User: An aspartate on a helix of the bacterial plasmid maintenance system killer protein lies against this nanobody's CDR2 loop.

Target: MIQTFADGATRRLFEDDRRRGFRGLDYERALMLLDALDAATSLAALRSLQATRLHALKGPHKGRWAMTVNARWRISFRFRAGNAGEVRIEDYHKG

Starting nanobody: QVQLVESGGGMVQPGGSLRLSCAASGFTFSYNLMSWVRRAPGKGPEWVSTISSFGVLSSYAESVEGRFTISRDNAKNTLYLQMNSLKPEDTALYYCAKQDRDSGPGDYEYWGQGTQVTVSS

How do they meet?

Expert: That aspartate, target Asp35, hydrogen-bonds to binder Ser52 and the backbone of residues 53 to 56. All structures and outcomes here are model predictions, so experiments might show something different.

User: Binder Ser53 holds target Asp35 through its backbone. Is Ser53Arg neutral for binding?

Expert: No, it's predicted to be beneficial and becomes the running best. Arginine keeps that bond, rests against target Phe14 and hydrogen-bonds to its backbone, probably giving the loop a second anchor.

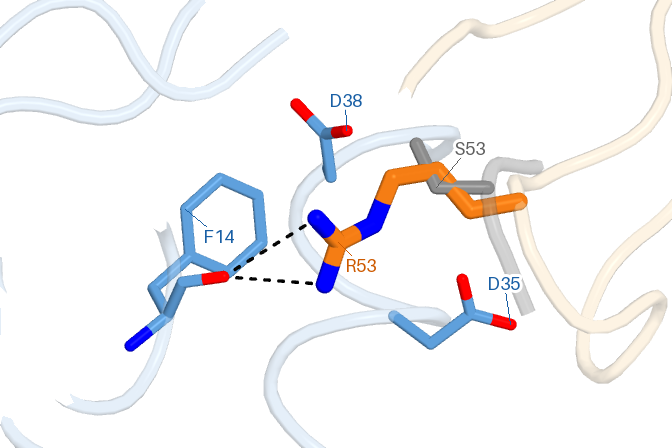
Ser53Arg near target Phe14, Asp35 and Asp38, with the old side chain gray, the new orange and target residues blue. These views use one predicted model apiece and draw its polar contacts as dashes; the description keeps to bonds found in a majority of the models.

User: Binder Ser52 bonds to target Asp35, while binder Arg101 touches target Met1 and Phe14 and salt-bridges Asp38. With Ser52Tyr/Arg101Leu, is binding predicted to drop?

Expert: Yes, steeply, and no reliable pose emerges. Crowding by tyrosine or losing the salt bridge could each be responsible.

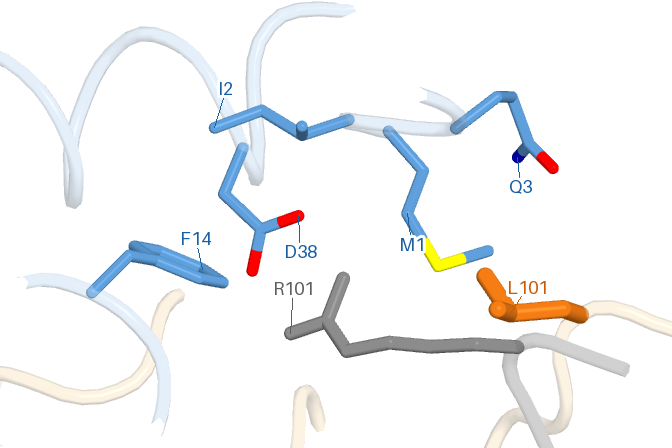
Arg101Leu laid onto the earlier pose, with target Met1, Ile2, Gln3, Phe14 and Asp38.

User: Binder Leu33 contacts target Met1, Asp38 and Ala39, and binder Gly55 grazes target Asp35. Say what Leu33Gln/Gly55Ser does to the interaction.

Expert: It loosens the modelled interaction. Glutamine hydrogen-bonds to target Asp38 and binder Arg53 gains a salt bridge to target Asp35, but binder Val56 loses its backbone bond there. The new polar contacts apparently don't compensate, though neither mutation is isolated.

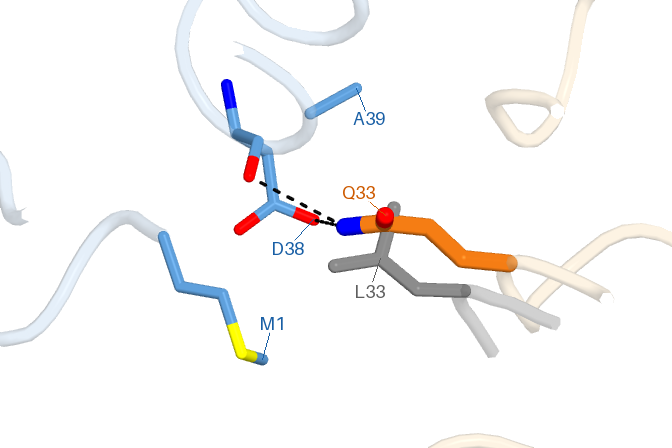
Leu33Gln with target Met1, Asp38 and Ala39.

User: If Ser52Asp alone replaced the serine bonded to target Asp35, would binding suffer?

Expert: No, it's expected to hold steady, and the running best stays. The pose shifts, with like charges close together: binder Phe54 leaves target Asp35, while binder Tyr31 gains target Asp16 and Asp17. Gains may offset losses.

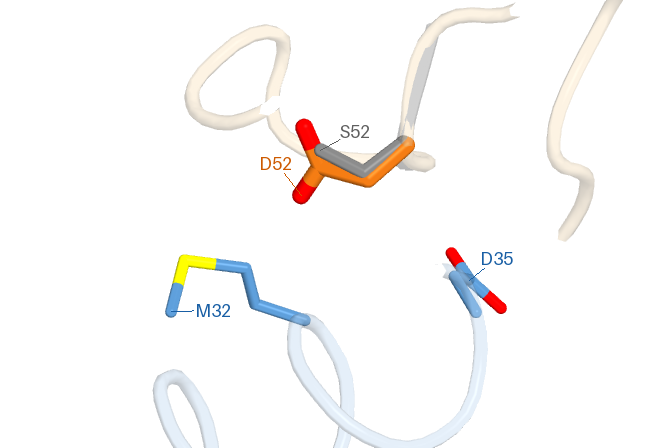
Ser52Asp with target Met32 and Asp35, the old binder laid onto the new pose.

User: Binder Gly55 only brushes target Asp35. Does Gly55Pro strengthen the hold?

Expert: No, predicted binding gets far weaker, with no dependable pose. Proline restricts the backbone and lacks an amide hydrogen, which probably disrupts the loop around the aspartate.

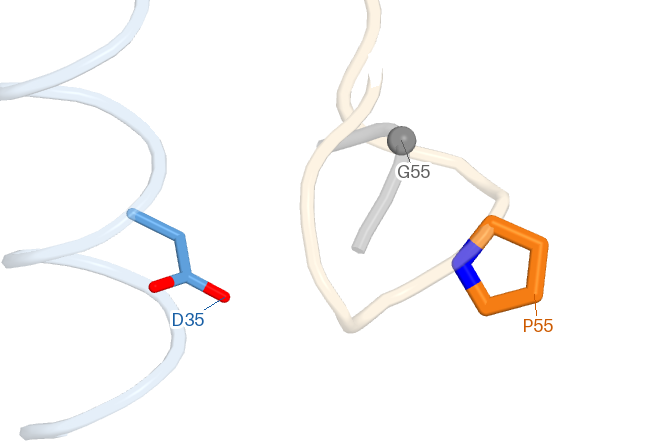
Gly55Pro with target Asp35.

User: Is binding lost with Leu33Lys, replacing the leucine against target Met1, Asp38 and Ala39?

Expert: Yes, computed binding declines sharply, and the binder's placement is uncertain. Burying a charge may cost more than the nearby aspartate repays.

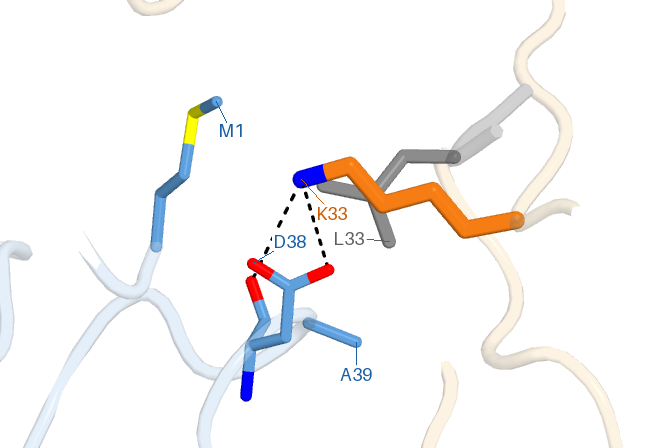
Leu33Lys with target Met1, Asp38 and Ala39.

User: Leu33Ile/Phe54Arg changes that leucine and the phenylalanine lying against target Asp35. Is it neutral?

Expert: No, it's predicted to be very detrimental, leaving no convincing pose. Either isoleucine's branching or arginine's charge could be at fault.

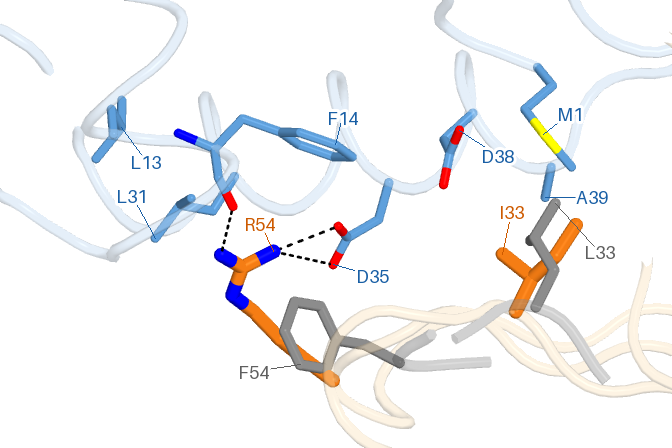
Leu33Ile/Phe54Arg with target residues including Met1, Phe14, Leu31, Asp35 and Asp38.

User: Binder Tyr31 skims target Glu15. Assume Tyr31Lys were introduced. Is binding predicted to drop?

Expert: No, it's predicted to rise, and the mutation joins Ser53Arg in the running best. Lysine hydrogen-bonds to the backbone of target Glu15 and salt-bridges Asp16, so its charge likely suits this acidic patch.

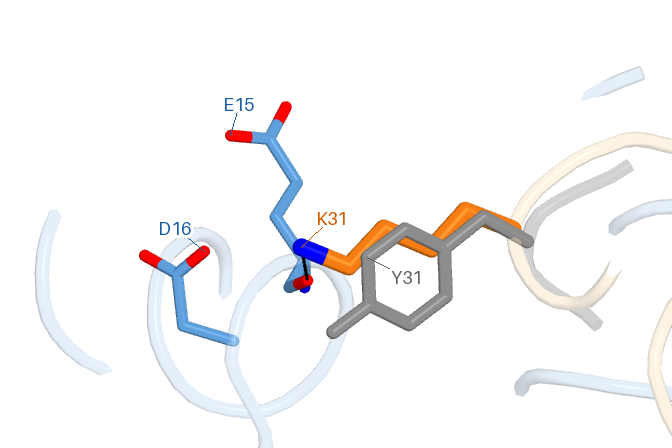
Tyr31Lys with target Glu15 and Asp16.

User: Binder Phe54 rests on target Asp35, and binder Gln99 on target Met1. What does Phe54Leu/Gln99Val do?

Expert: It tightens the predicted interaction, and both mutations enter the running best. Both positions keep their contacts, binder Pro105 gains target Met1, and binder Arg101 leaves target Phe14. Nonpolar packing around the methionine may help, but neither mutation can be credited alone.

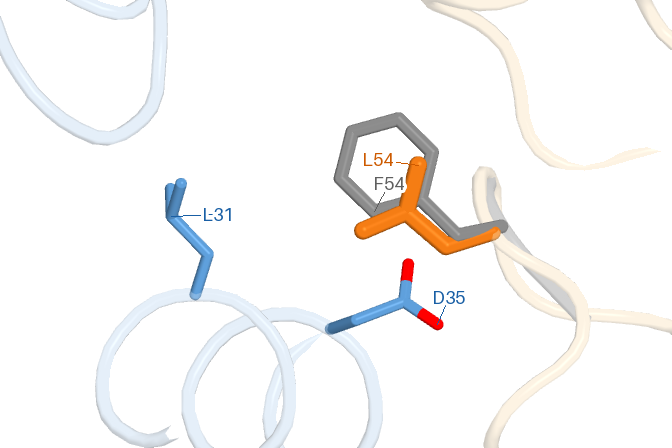
Phe54Leu with target Leu31 and Asp35.

User: Binder Leu57 sits on target Ala36, Ala39, Ala40 and Leu49. Would binding suffer with Leu57Tyr?

Expert: Yes, modelled binding suffers. Tyrosine loses target Ala40, although binder Leu54 gains target Leu31. This nonpolar patch seems to fit leucine better than a ring.

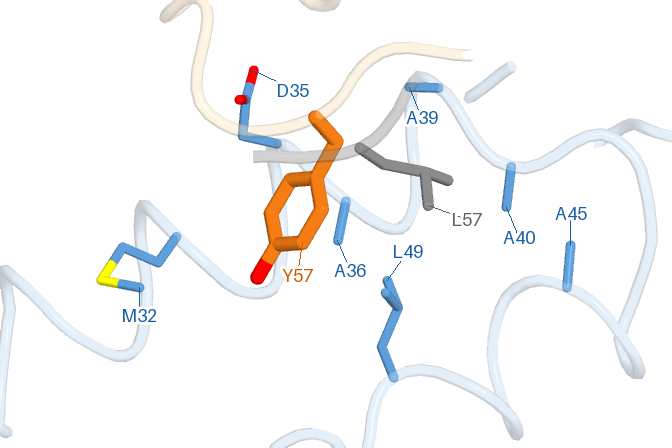
Leu57Tyr with target residues including Ala36, Ala39, Ala40 and Leu49.

User: Does Leu33Phe strengthen the hold where leucine meets target Met1, Asp38 and Ala39?

Expert: No, computed binding gets much weaker, without a trustworthy pose. Phenylalanine is also hydrophobic, so size and shape probably matter here.

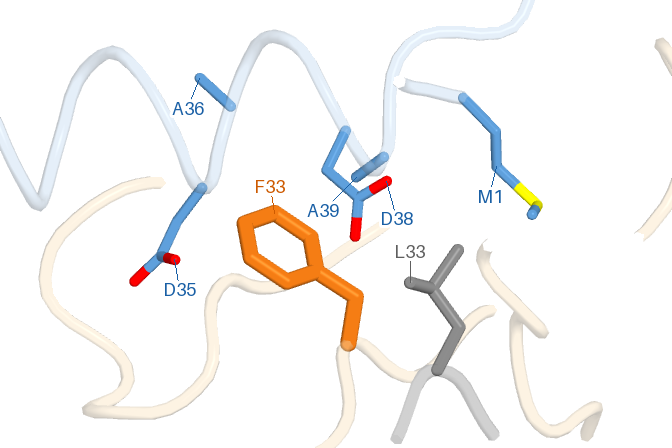
Leu33Phe with target Met1, Asp35, Ala36, Asp38 and Ala39.

User: Binder Leu54 touches target Asp35 and bonds to it through the backbone. Is binding lost with Leu54Glu?

Expert: Yes, predicted binding declines greatly, and no clear pose remains. The two carboxylates plausibly repel each other.

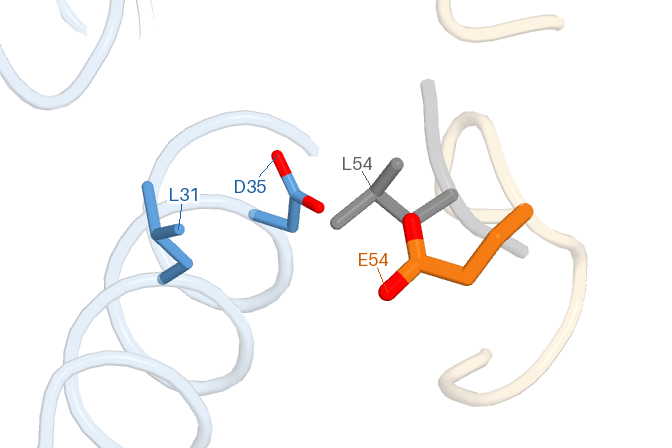
Leu54Glu with target Leu31 and Asp35.

User: Binder Lys31 now only grazes target Glu15 and Asp16, and binder Ser52 still bonds to target Asp35. Is Lys31His/Ser52Asp neutral?

Expert: No, it's predicted to be highly detrimental, with the pose unresolved. Ser52Asp is neutral in the earlier background, so the cause could be histidine, the combination, or less tolerance for aspartate in this design.

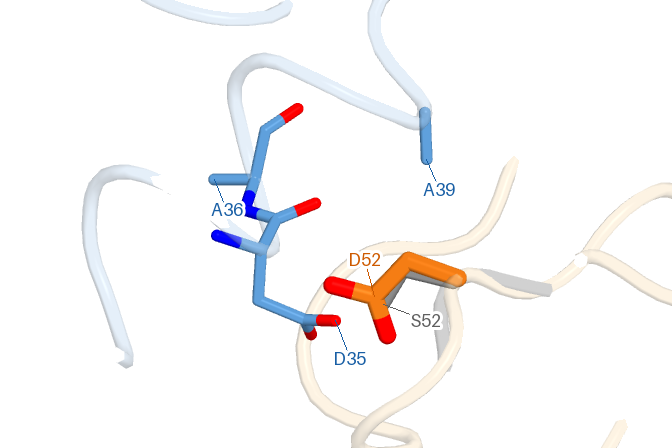
Ser52Asp laid onto the earlier pose, with target Asp35, Ala36 and Ala39.

User: Ser52Gly/Val99Leu changes that serine and the valine against target Met1. Is binding predicted to drop?

Expert: Yes, by a lot. Leucine keeps target Met1, but glycine hardly reaches target Asp35. Binder Val56 also loses that aspartate, though binder Arg53 gains a salt bridge to it. The serine hydroxyl may organize the loop, but leucine could contribute too, since binder Pro105 loses the methionine.

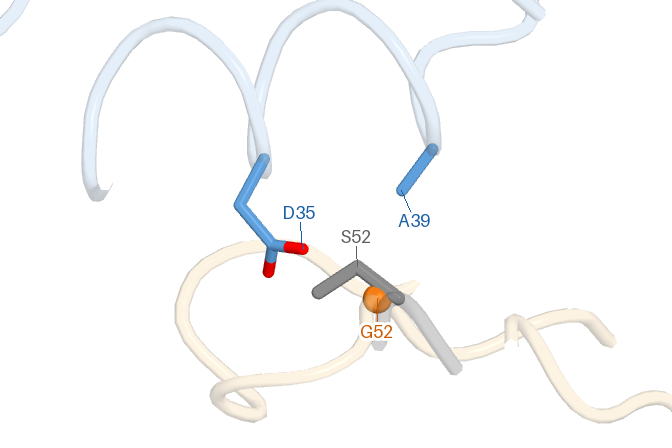
Ser52Gly with target Asp35 and Ala39.

User: Say what Ser52Asn does, replacing only the serine bonded to target Asp35.

Expert: It greatly loosens the modelled interaction, and no pose is credible. A poorer fit is possible, but similarly sized aspartate is tolerated earlier, so the contacts don't fully explain it.

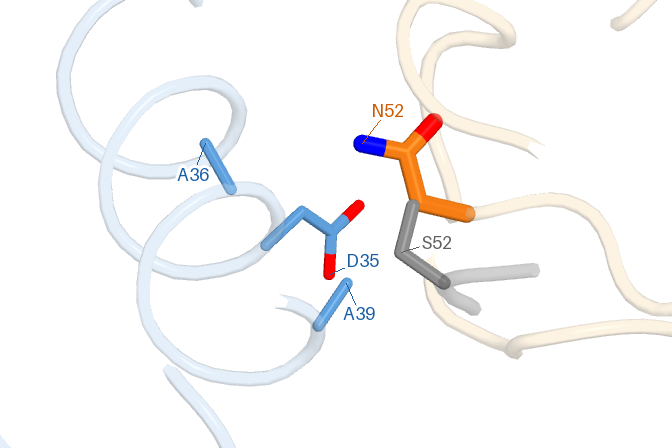
Ser52Asn with target Asp35, Ala36 and Ala39.

User: Binder Pro105 leans on target Met1. Would binding suffer with Pro105Tyr?

Expert: No, it's expected to hold steady, and the running best keeps proline. Tyrosine just brushes target Met1 and Gly82, suggesting that proline's contact adds little.

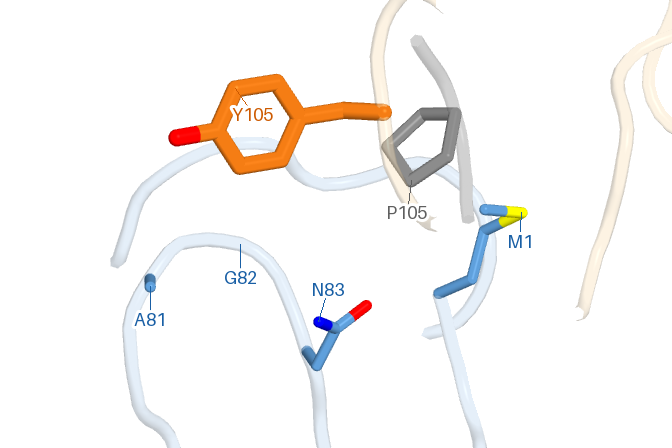
Pro105Tyr with target Met1, Ala81, Gly82 and Asn83.

User: Binder Gly104 scarcely reaches target Met1. Does Gly104Ser strengthen the hold?

Expert: No, predicted binding stays roughly level, so glycine remains. Serine finds no consistent partner and binder Pro105 loses target Met1, apparently at little cost.

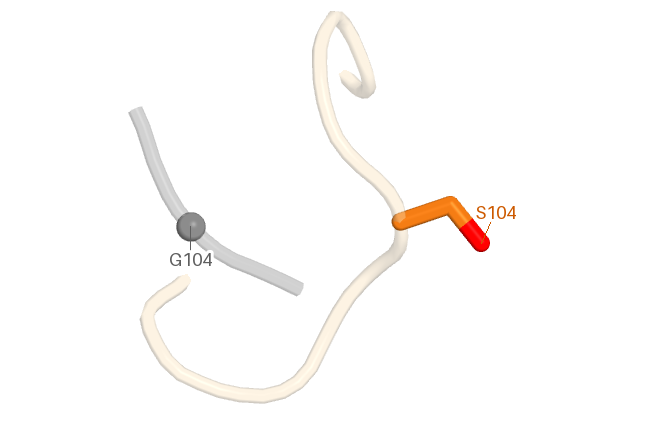
Gly104Ser, the old binder laid onto the new pose, with no target residue close enough to draw.

User: Binder Asp100 grazes target Met1, where binder Pro105 rests. Is binding lost with Asp100Tyr/Pro105Arg?

Expert: No, it's predicted to be preserved, though neither mutation is carried forward. Tyrosine still only grazes the methionine and arginine makes no lasting contact, so both positions look peripheral.

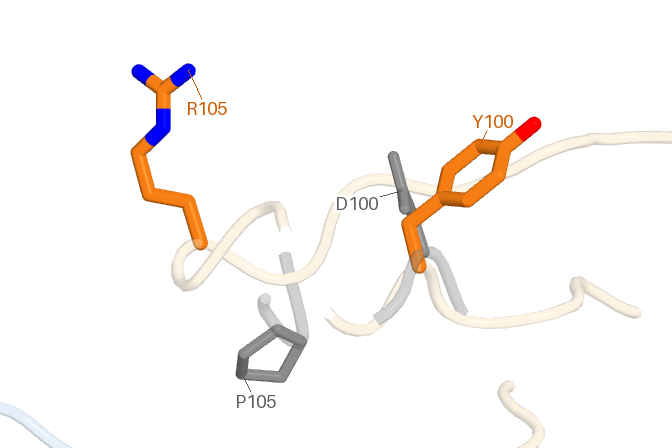
Asp100Tyr/Pro105Arg, the old binder laid onto the new pose, with no target residue close enough to draw.

User: Binder Val56 contacts target Met32, Asp35 and Ala36, with a backbone bond to the aspartate. Is Val56Leu neutral?

Expert: No, it's predicted to be strongly detrimental. Leucine keeps the bond but loses target Ala36, and binder Leu57 loses target Ala39 and Ala40. The longer side chain may lever its neighbor away.

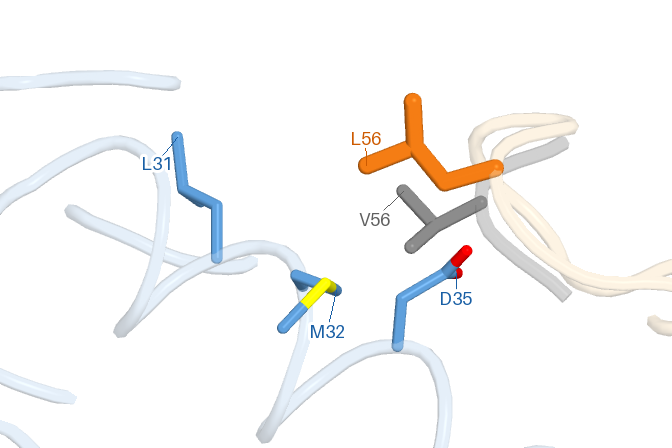
Val56Leu with target Leu31, Met32 and Asp35, the old binder laid onto the new pose.

User: Which variant is best overall?

Expert: Tyr31Lys/Ser53Arg/Phe54Leu/Gln99Val is predicted to bind far better than the start, with moderate confidence in its modelled interface.

Its sequence: QVQLVESGGGMVQPGGSLRLSCAASGFTFSKNLMSWVRRAPGKGPEWVSTISRLGVLSSYAESVEGRFTISRDNAKNTLYLQMNSLKPEDTALYYCAKVDRDSGPGDYEYWGQGTQVTVSS

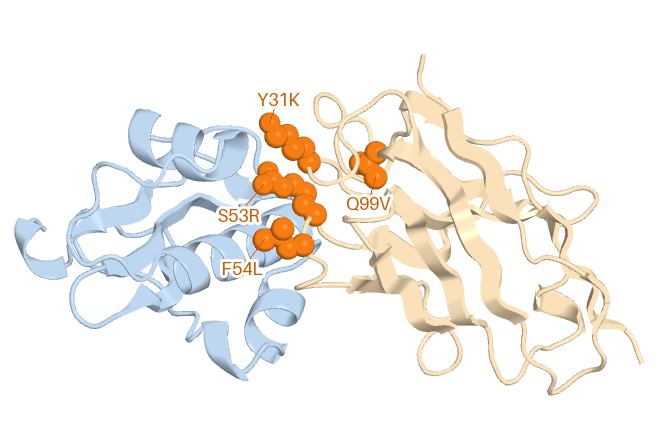
The final complex, target pale blue and binder pale orange, with side chains that differ from the start as orange spheres.

User: What does this target want from a binder?

Expert: The predictions favor a CDR2 loop that holds target Asp35 through its backbone and Ser52, with binder Arg53 reaching target Phe14. They favor closely fitting aliphatic side chains on the binder: Leu33, Leu54, Val56 and Leu57 along the helix, and Val99 at target Met1, although Leu54 and Val99 are supported only as a pair. Positive charge appears to suit binder position 31, near target Glu15 and Asp16, and position 101, opposite target Asp38.

Binder positions 100, 104 and 105 tolerate the mutations tried, without predicted gain. The changes to avoid are lysine or phenylalanine at 33, asparagine at 52, glutamate at 54, proline at 55, and extra bulk at 56 or 57.